# Fitting a nanobody to a thioredoxin domain

A tryptophan sitting just ahead of a Cys-Gly-His-Cys motif is the landmark of this site, on a thioredoxin domain of protein disulfide-isomerase from Aspergillus oryzae.

Target sequence: VLDDKVEPSIKSEAIPETQEGPVTVVVAHSYKDLVLDNEKDVLLEFYAPWCGHCKALAPKYEELASLYKDIPEVTIAKIDATANDVPDSITGFPTIKLFAAGAKDSPVEYEGSRTVEDLANFVKENGK

Starting nanobody: QVQLVETGGGLVQPGGSLRLSCTASGFTFDDDDTNWVRQAPGKGLEWLSGIFSVPGGIYYADSVKGRFTISRDNAKNTLYLQMNSLQPDDTAVYFCARAEEGPGGRLRYYWGQGTQVTVSS

Computed backbone of the complex, before any changes:
Amino acid sequence: VLDDKVEPSIKSEAIPETQEGPVTVVVAHSYKDLVLDNEKDVLLEFYAPWCGHCKALAPKYEELASLYKDIPEVTIAKIDATANDVPDSITGFPTIKLFAAGAKDSPVEYEGSRTVEDLANFVKENGK
Amino acid sequence: QVQLVETGGGLVQPGGSLRLSCTASGFTFDDDDTNWVRQAPGKGLEWLSGIFSVPGGIYYADSVKGRFTISRDNAKNTLYLQMNSLQPDDTAVYFCARAEEGPGGRLRYYWGQGTQVTVSS
């Protein structure tokens, strides 16, 4: 078969050479590895750079991630859903989902207050 | 209906300046988050600047900090972007975007149709 068509480009940011902070940066090219194909609970924020609530969340999300920096079974992650193609349907920002180990095909969306305590409780209660 | 209309684009030489305007109808800007975002040819959307109620204040992307100034005149229901020291890399369609609180505390966005800015010798 001589199907020379190029696969459509997936919109993605470049994969970071290093992860600079406690929040893991996910891009479209790393989504499968960092979110789906692993044995970790992954809390993933889908954000937009023009989103004020996302900017307000950012320092709290950094604090949350710092609580988990020595807990390798949990990843606190974020993805710019405007610069990266994602498999999820995103209707507003921020959208926060927990991709629990063993249940990656059934992520649980967070609907609570955006405090460090409430997010940490959510991860504890819905993770593996 | 909520509408946003951008004006003020055009052709300008490198080093030049333009002032973009975005006029709203169907709502007022009072507490709204309002933003400027651009799309260069063949590129994705790039956020430039915003005025936010939460977290309060004015924010700029590093790429435009010091060259662009956002302001808003709520009495005229108009958002502005003063663009100075323009370079060819600033060539893009410029959009204004307004956020509205949606279900679950998520923001939903209303966009203008955009205005073309071209920086060329």

Numbering runs sequentially along each chain, without an antibody scheme. Every structure here, and every verdict on whether binding rises, falls or holds, comes from computation rather than measurement.

The tryptophan, target W50, lies in a loop and is surrounded by the nanobody's N35, F52 and Y109, together with framework residues V37, L45, W47 and W111. CDR2 leans on the adjoining target helix, while CDR3 reaches across to target F93, E109 and R114. Each variant is built on the template, meaning the best design so far, and compared with it.

## P55→G and L107→Y

P55 in CDR2 rests on target helix residues G52, K55 and A56. L107 in CDR3 lies against target C51 and H53 and shares a backbone hydrogen bond with target F93. The model finds this variant far less likely to bind. It has no reliable placement, so contacts cannot explain the loss.

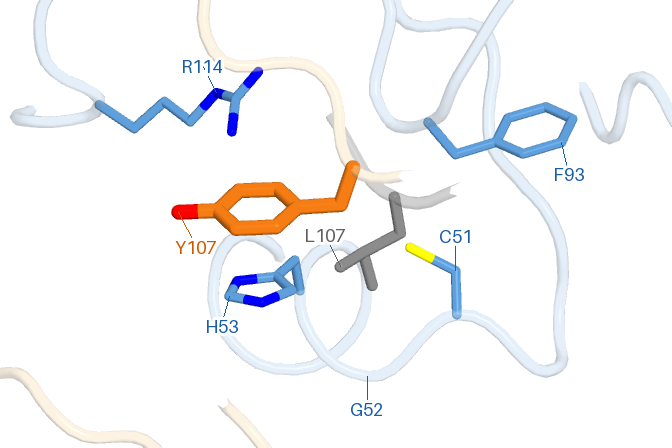
L107→Y near target C51, H53 and F93, with the old side chain gray, the new one orange and target residues blue. Only one of the repeated predictions is pictured each time, with dashes for its possible hydrogen bonds; the text goes by what most predictions agree on, which may be fewer bonds.

## E101→Y and L107→Y

The same replacement of the leucine beside target C51 and H53 now accompanies a mutation of CDR3's E101, which hydrogen-bonds to that histidine. Predicted binding becomes less likely. Both tyrosines contact target H53, and Y107 bonds to its backbone, but the glutamate's hydrogen bond is gone. G104 also loses its bond to target R114, and R106 its salt bridge to target E111, so the added rings may displace CDR3.

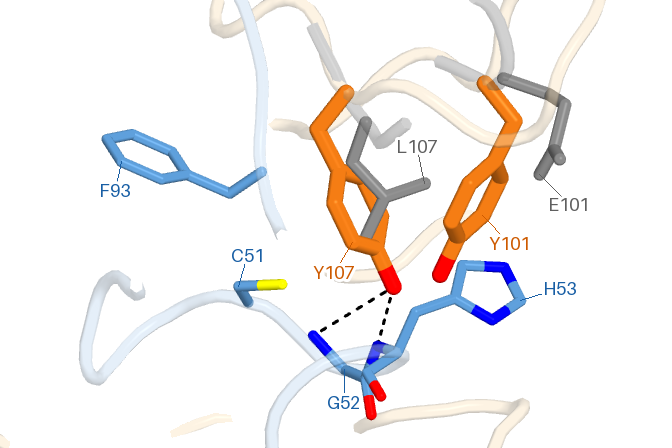
L107→Y and E101→Y with target C51, G52, H53 and F93.

## N35→I and G105→D

N35 in CDR1 touches target W50 and hydrogen-bonds to its backbone, while the backbone of G105 in CDR3 bonds to target R114. This variant is far more likely to bind, by the model, and becomes the template.

I35 gives up the hydrogen bond but stays against the tryptophan. D105 keeps the backbone bond, and the nanobody's R106 now sits near the like charge of target R114. A nonpolar neighbor may suit the indole ring, and an acid may temper the nearby positive charges, but the two contributions cannot be separated.

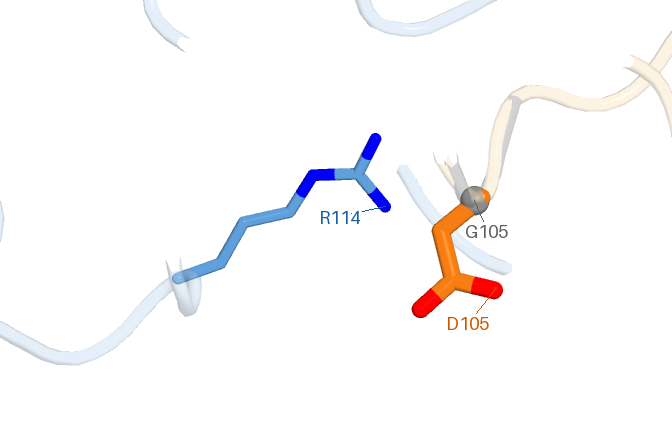
G105→D beside target R114.

## R106→S and L107→D

R106 stretches over target G92, F93 and P94, hydrogen-bonds to P94 and T95, and forms salt bridges with E109 and E111. L107 lies on target H53 and pairs with the F93 backbone. The computed likelihood of binding drops sharply. D107 keeps the leucine's contacts, but S106 only grazes the target, and the nanobody's Y109 leaves target C51. Serine probably lacks the reach and charge to replace arginine, though aspartate may also be costly to shield from water.

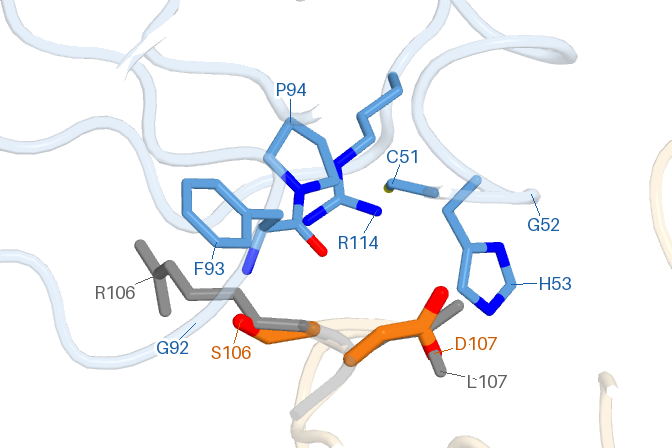
R106→S and L107→D with target H53, G92, F93, P94 and R114.

## I35→L and V54→P

I35 sits against target W50, and V54 in CDR2 just brushes target G52, H53 and A56. The pair leaves the nanobody much less likely to bind in the model, with no dependable pose to inspect. Leucine's different branching could be responsible, as could proline's constraint on the loop.

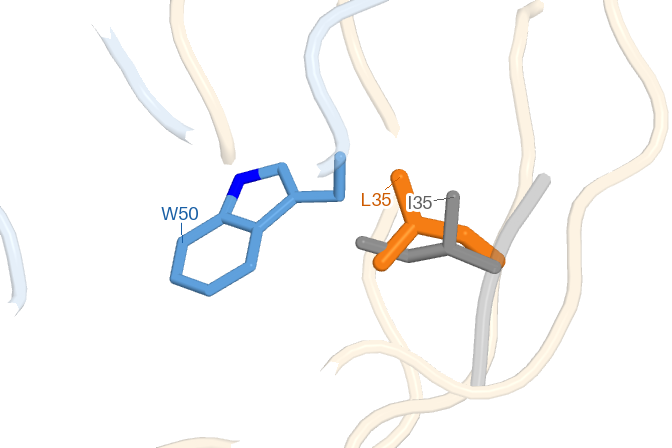
I35→L next to target W50.

## F52→Q and G104→Y

F52 in CDR2 covers target W50, G52 and K55, and G104 in CDR3 bonds through its backbone to target R114. Binding is predicted to be far less likely, and no convincing complex emerges. Losing an aromatic ring and losing glycine's flexibility are both plausible costs, though no contacts are available to check.

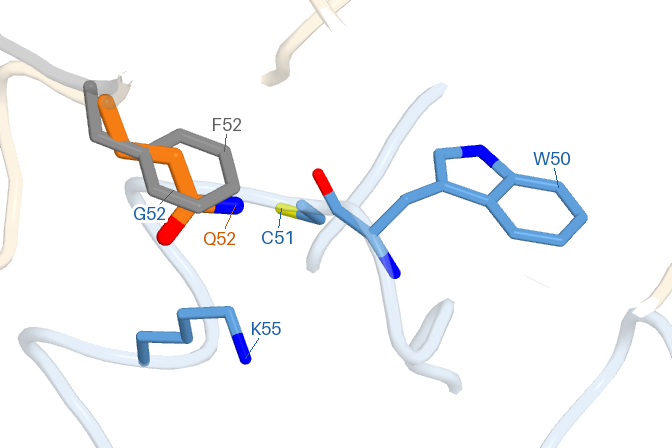
F52→Q, laid onto the template's pose, with target W50, C51, G52 and K55.

## I35→Y and F52→D

Both outgoing residues touch target W50, and F52 also meets target G52 and K55. The model rates the result far less likely to bind. The pose shifts: Y35 still touches the tryptophan and D52 forms a salt bridge with target K55, but position 52 and framework residues V37 and L45 all lose the tryptophan. New contacts elsewhere apparently cannot make up for disturbing this hydrophobic enclosure.

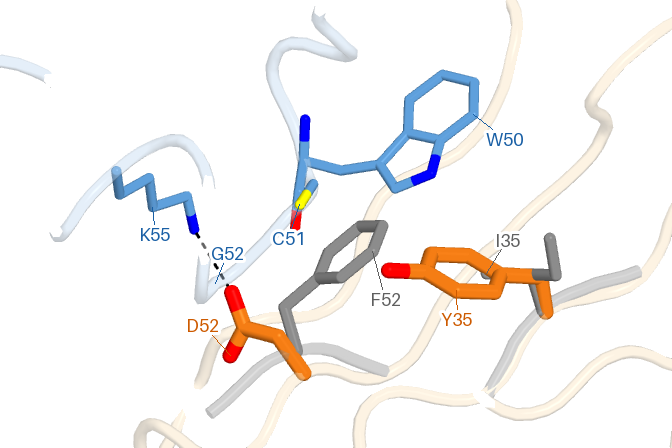
F52→D and I35→Y with target W50, G52 and K55, the old binder laid onto the new pose.

## G102→I and D105→G

G102 in CDR3 has no steady target contact, and D105, which returns to glycine, has a backbone bond to target R114. By the model, this variant is more likely to bind, and both mutations are carried forward.

I102 skims target T91 and G92, and G105 keeps the backbone bond, which evidently needs no aspartate. R106 loses its hydrogen bonds to target P94 and T95 and its salt bridge to E111. These contacts do not readily explain the gain.

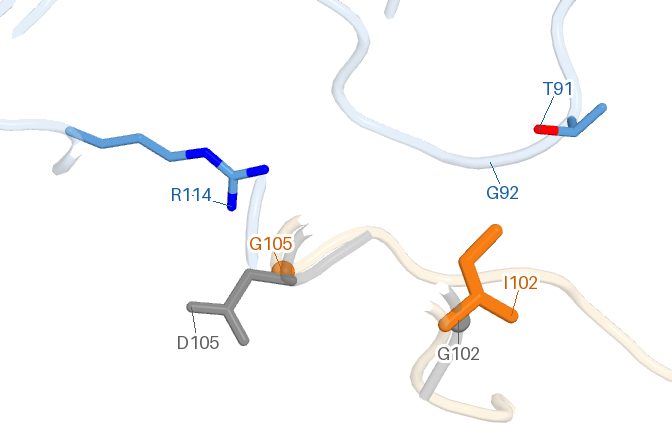
D105→G and G102→I with target T91, G92 and R114.

## F52→Y and R106→K

F52 lies over target W50, G52 and K55, while R106 runs along target G92, F93 and P94 and pairs with E109. The predicted chance of binding rises, making this the new template.

Y52 keeps the ring's contacts and adds a hydrogen bond to the backbone of target W50. K106 lets go of target P94 but retains the other packing and the salt bridge. The added bond is an attractive explanation, although the lysine may contribute too.

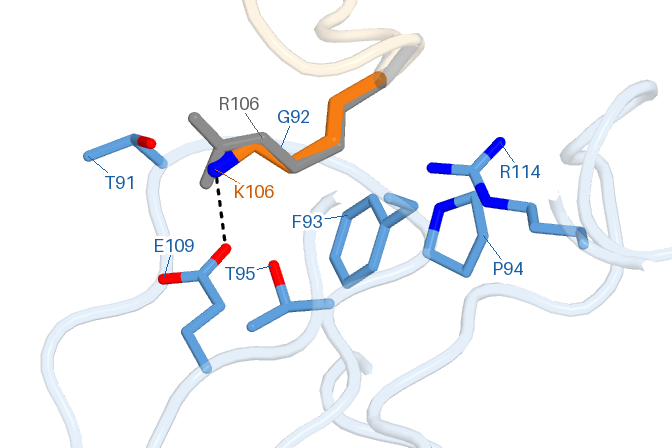
R106→K with target G92, F93, P94 and E109.

## K106→Y and L107→Y

K106 contacts target G92 and F93 and pairs with E109, and L107 meets target H53 and the F93 backbone. With two tyrosines here, modelled binding is far less likely. Y107 preserves the backbone bond, but Y106 trades target F93 for P94 and offers E109 only a hydrogen bond. Loss of the charge pair is a likely cost, perhaps compounded by bulk.

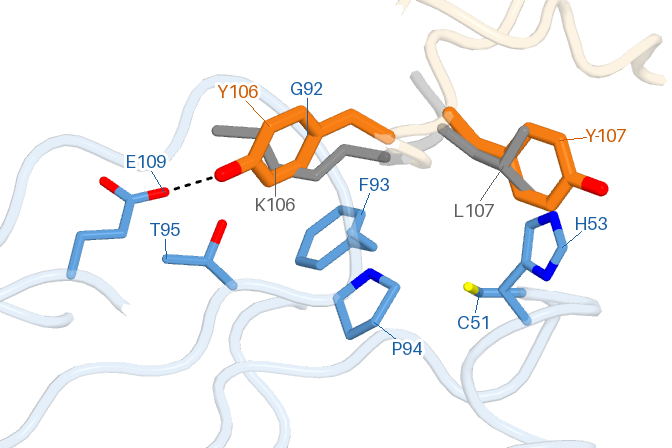
K106→Y and L107→Y with target H53, G92, F93, P94 and E109.

## I35→W and Y52→M

I35 and Y52 both press on target W50, the tyrosine also bonding to its backbone. This variant comes out of the model far less likely to bind. Its position on the target is uncertain, so crowding at 35 and the missing ring at 52 remain conjectures.

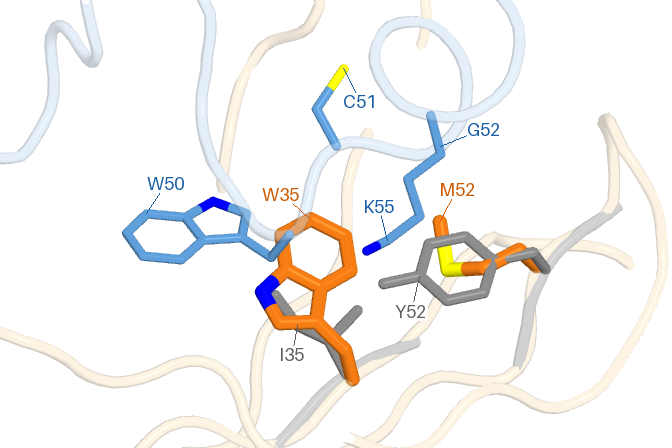
Y52→M and I35→W, laid onto the template's pose, with target W50, G52 and K55.

## V54→Q and K106→Y

V54 lightly touches the target helix, while K106 lies along target G92 and F93 and forms the salt bridge to E109. The likelihood of binding falls steeply in the prediction. Q54 remains peripheral, Y106 again reduces the salt bridge to a hydrogen bond, and G104 loses its bond to target R114. This strengthens the case for a positive charge at 106 without isolating it.

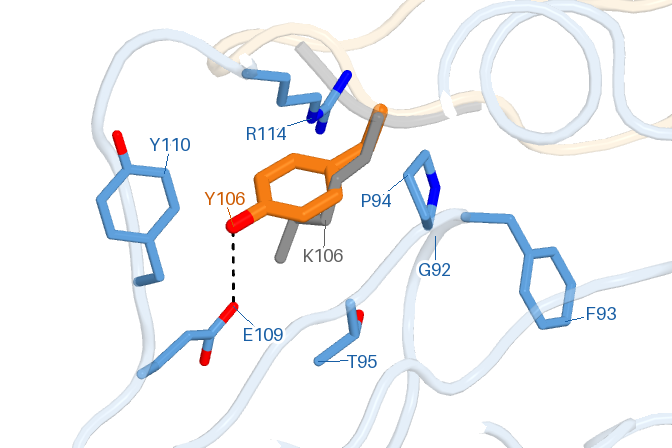
K106→Y with target G92, F93, P94, E109 and R114.

## Y52→E and G104→Q

Y52 spans target W50, G52 and K55, and G104 holds target R114 through its backbone. The model makes binding much less likely. Q104 keeps that bond and gains contact with target E111, but E52 loses the tryptophan and scarcely reaches the helix. The nanobody's W47 and P55 also lose target K55, so thinner packing on this side is the probable cause.

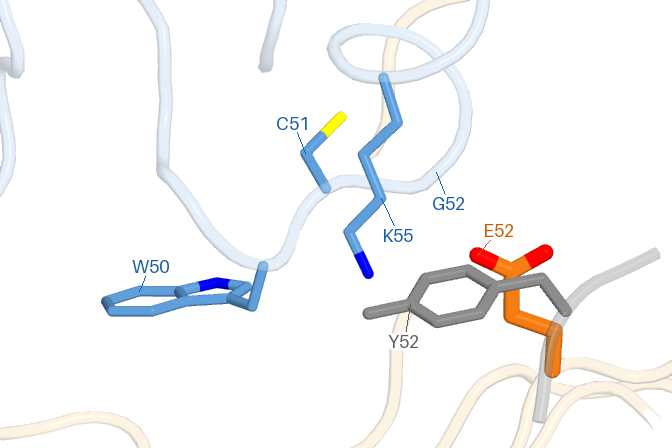
Y52→E with target W50, C51, G52 and K55.

## I35→F and G104→I

I35 adjoins target W50, and G104 supplies a backbone bond to target R114. Together the mutations give a nanobody predicted to be far less likely to bind. F35 still contacts the tryptophan, while I104 loses the bond and only brushes target E109, E111 and R114. A branched residue may distort CDR3, or the ring may fit poorly at 35.

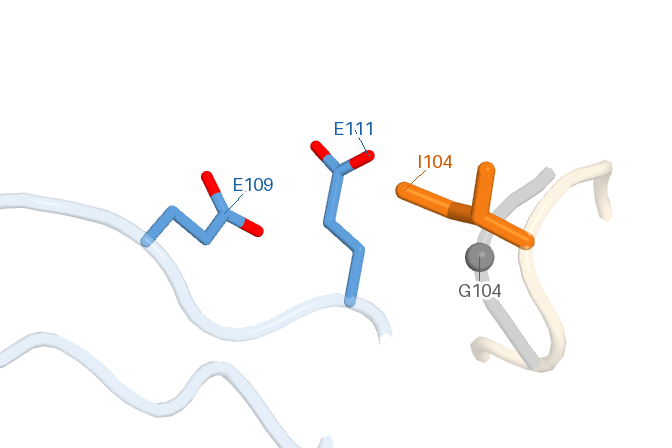
G104→I near target E109 and E111.

## I35→K and V54→Q

I35 is part of the enclosure around target W50, and V54 sits at the fringe of the target helix. Binding becomes far less likely, according to the model, which settles on no trustworthy arrangement. Burying a charge beside the indole could be expensive, but that is an inference from chemistry alone.

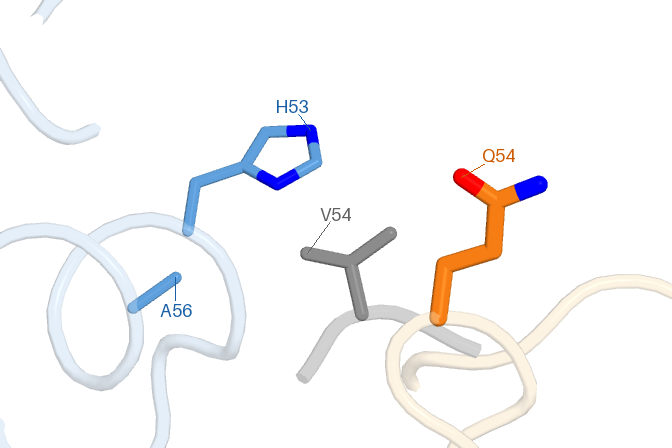
V54→Q, laid onto the template's pose, with target H53 and A56.

## Y52→V and V54→I

Y52 bonds to target W50 and covers it along with G52 and K55, whereas V54 makes only glancing contact with the helix. This variant is computed to be much less likely to bind. I54 now rests on target H53, but V52 retains only target G52. The extra packing at 54 probably falls well short of replacing the ring.

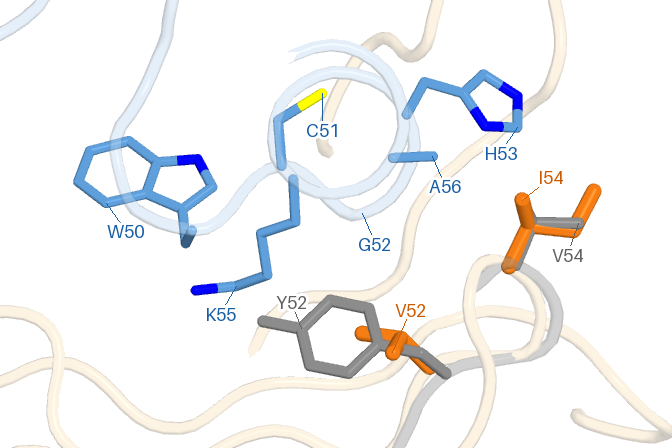
Y52→V and V54→I with target W50, G52, H53 and K55.

## The design with N35→I, F52→Y, G102→I and R106→K

The best design carries these four mutations, with position 105 back to glycine. By the model it is far more likely to bind than the starting nanobody, and its interface is confidently predicted.

Final sequence: QVQLVETGGGLVQPGGSLRLSCTASGFTFDDDDTIWVRQAPGKGLEWLSGIYSVPGGIYYADSVKGRFTISRDNAKNTLYLQMNSLQPDDTAVYFCARAEEIPGGKLRYYWGQGTQVTVSS

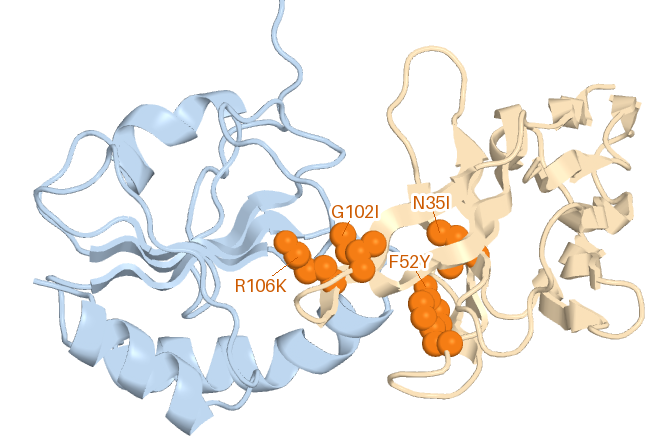
The final complex, with the target pale blue, the nanobody pale orange and side chains that differ from the start as orange spheres.

## What this target wants

The predictions favor a hydrophobic enclosure for target W50, built from the nanobody's I35, V37, L45, W47, Y52, Y109 and W111. Position 52 does best with an aromatic ring, and tyrosine can also bond to the target backbone. Isoleucine is favored at 35, where variants carrying aromatics, lysine or even leucine fare poorly.

Along CDR3, they favor E101 for its hydrogen bond to target H53, a long positive side chain at 106 to reach target E109, and leucine at 107, whose backbone pairs with target F93. Glycines at 104 and 105 suffice to hold target R114.

Because the mutations come in pairs, each preference is an inference. Taken together, the predictions argue against removing the ring at 52, putting bulk or charge at 35, neutralizing 106, or enlarging 104 and 107.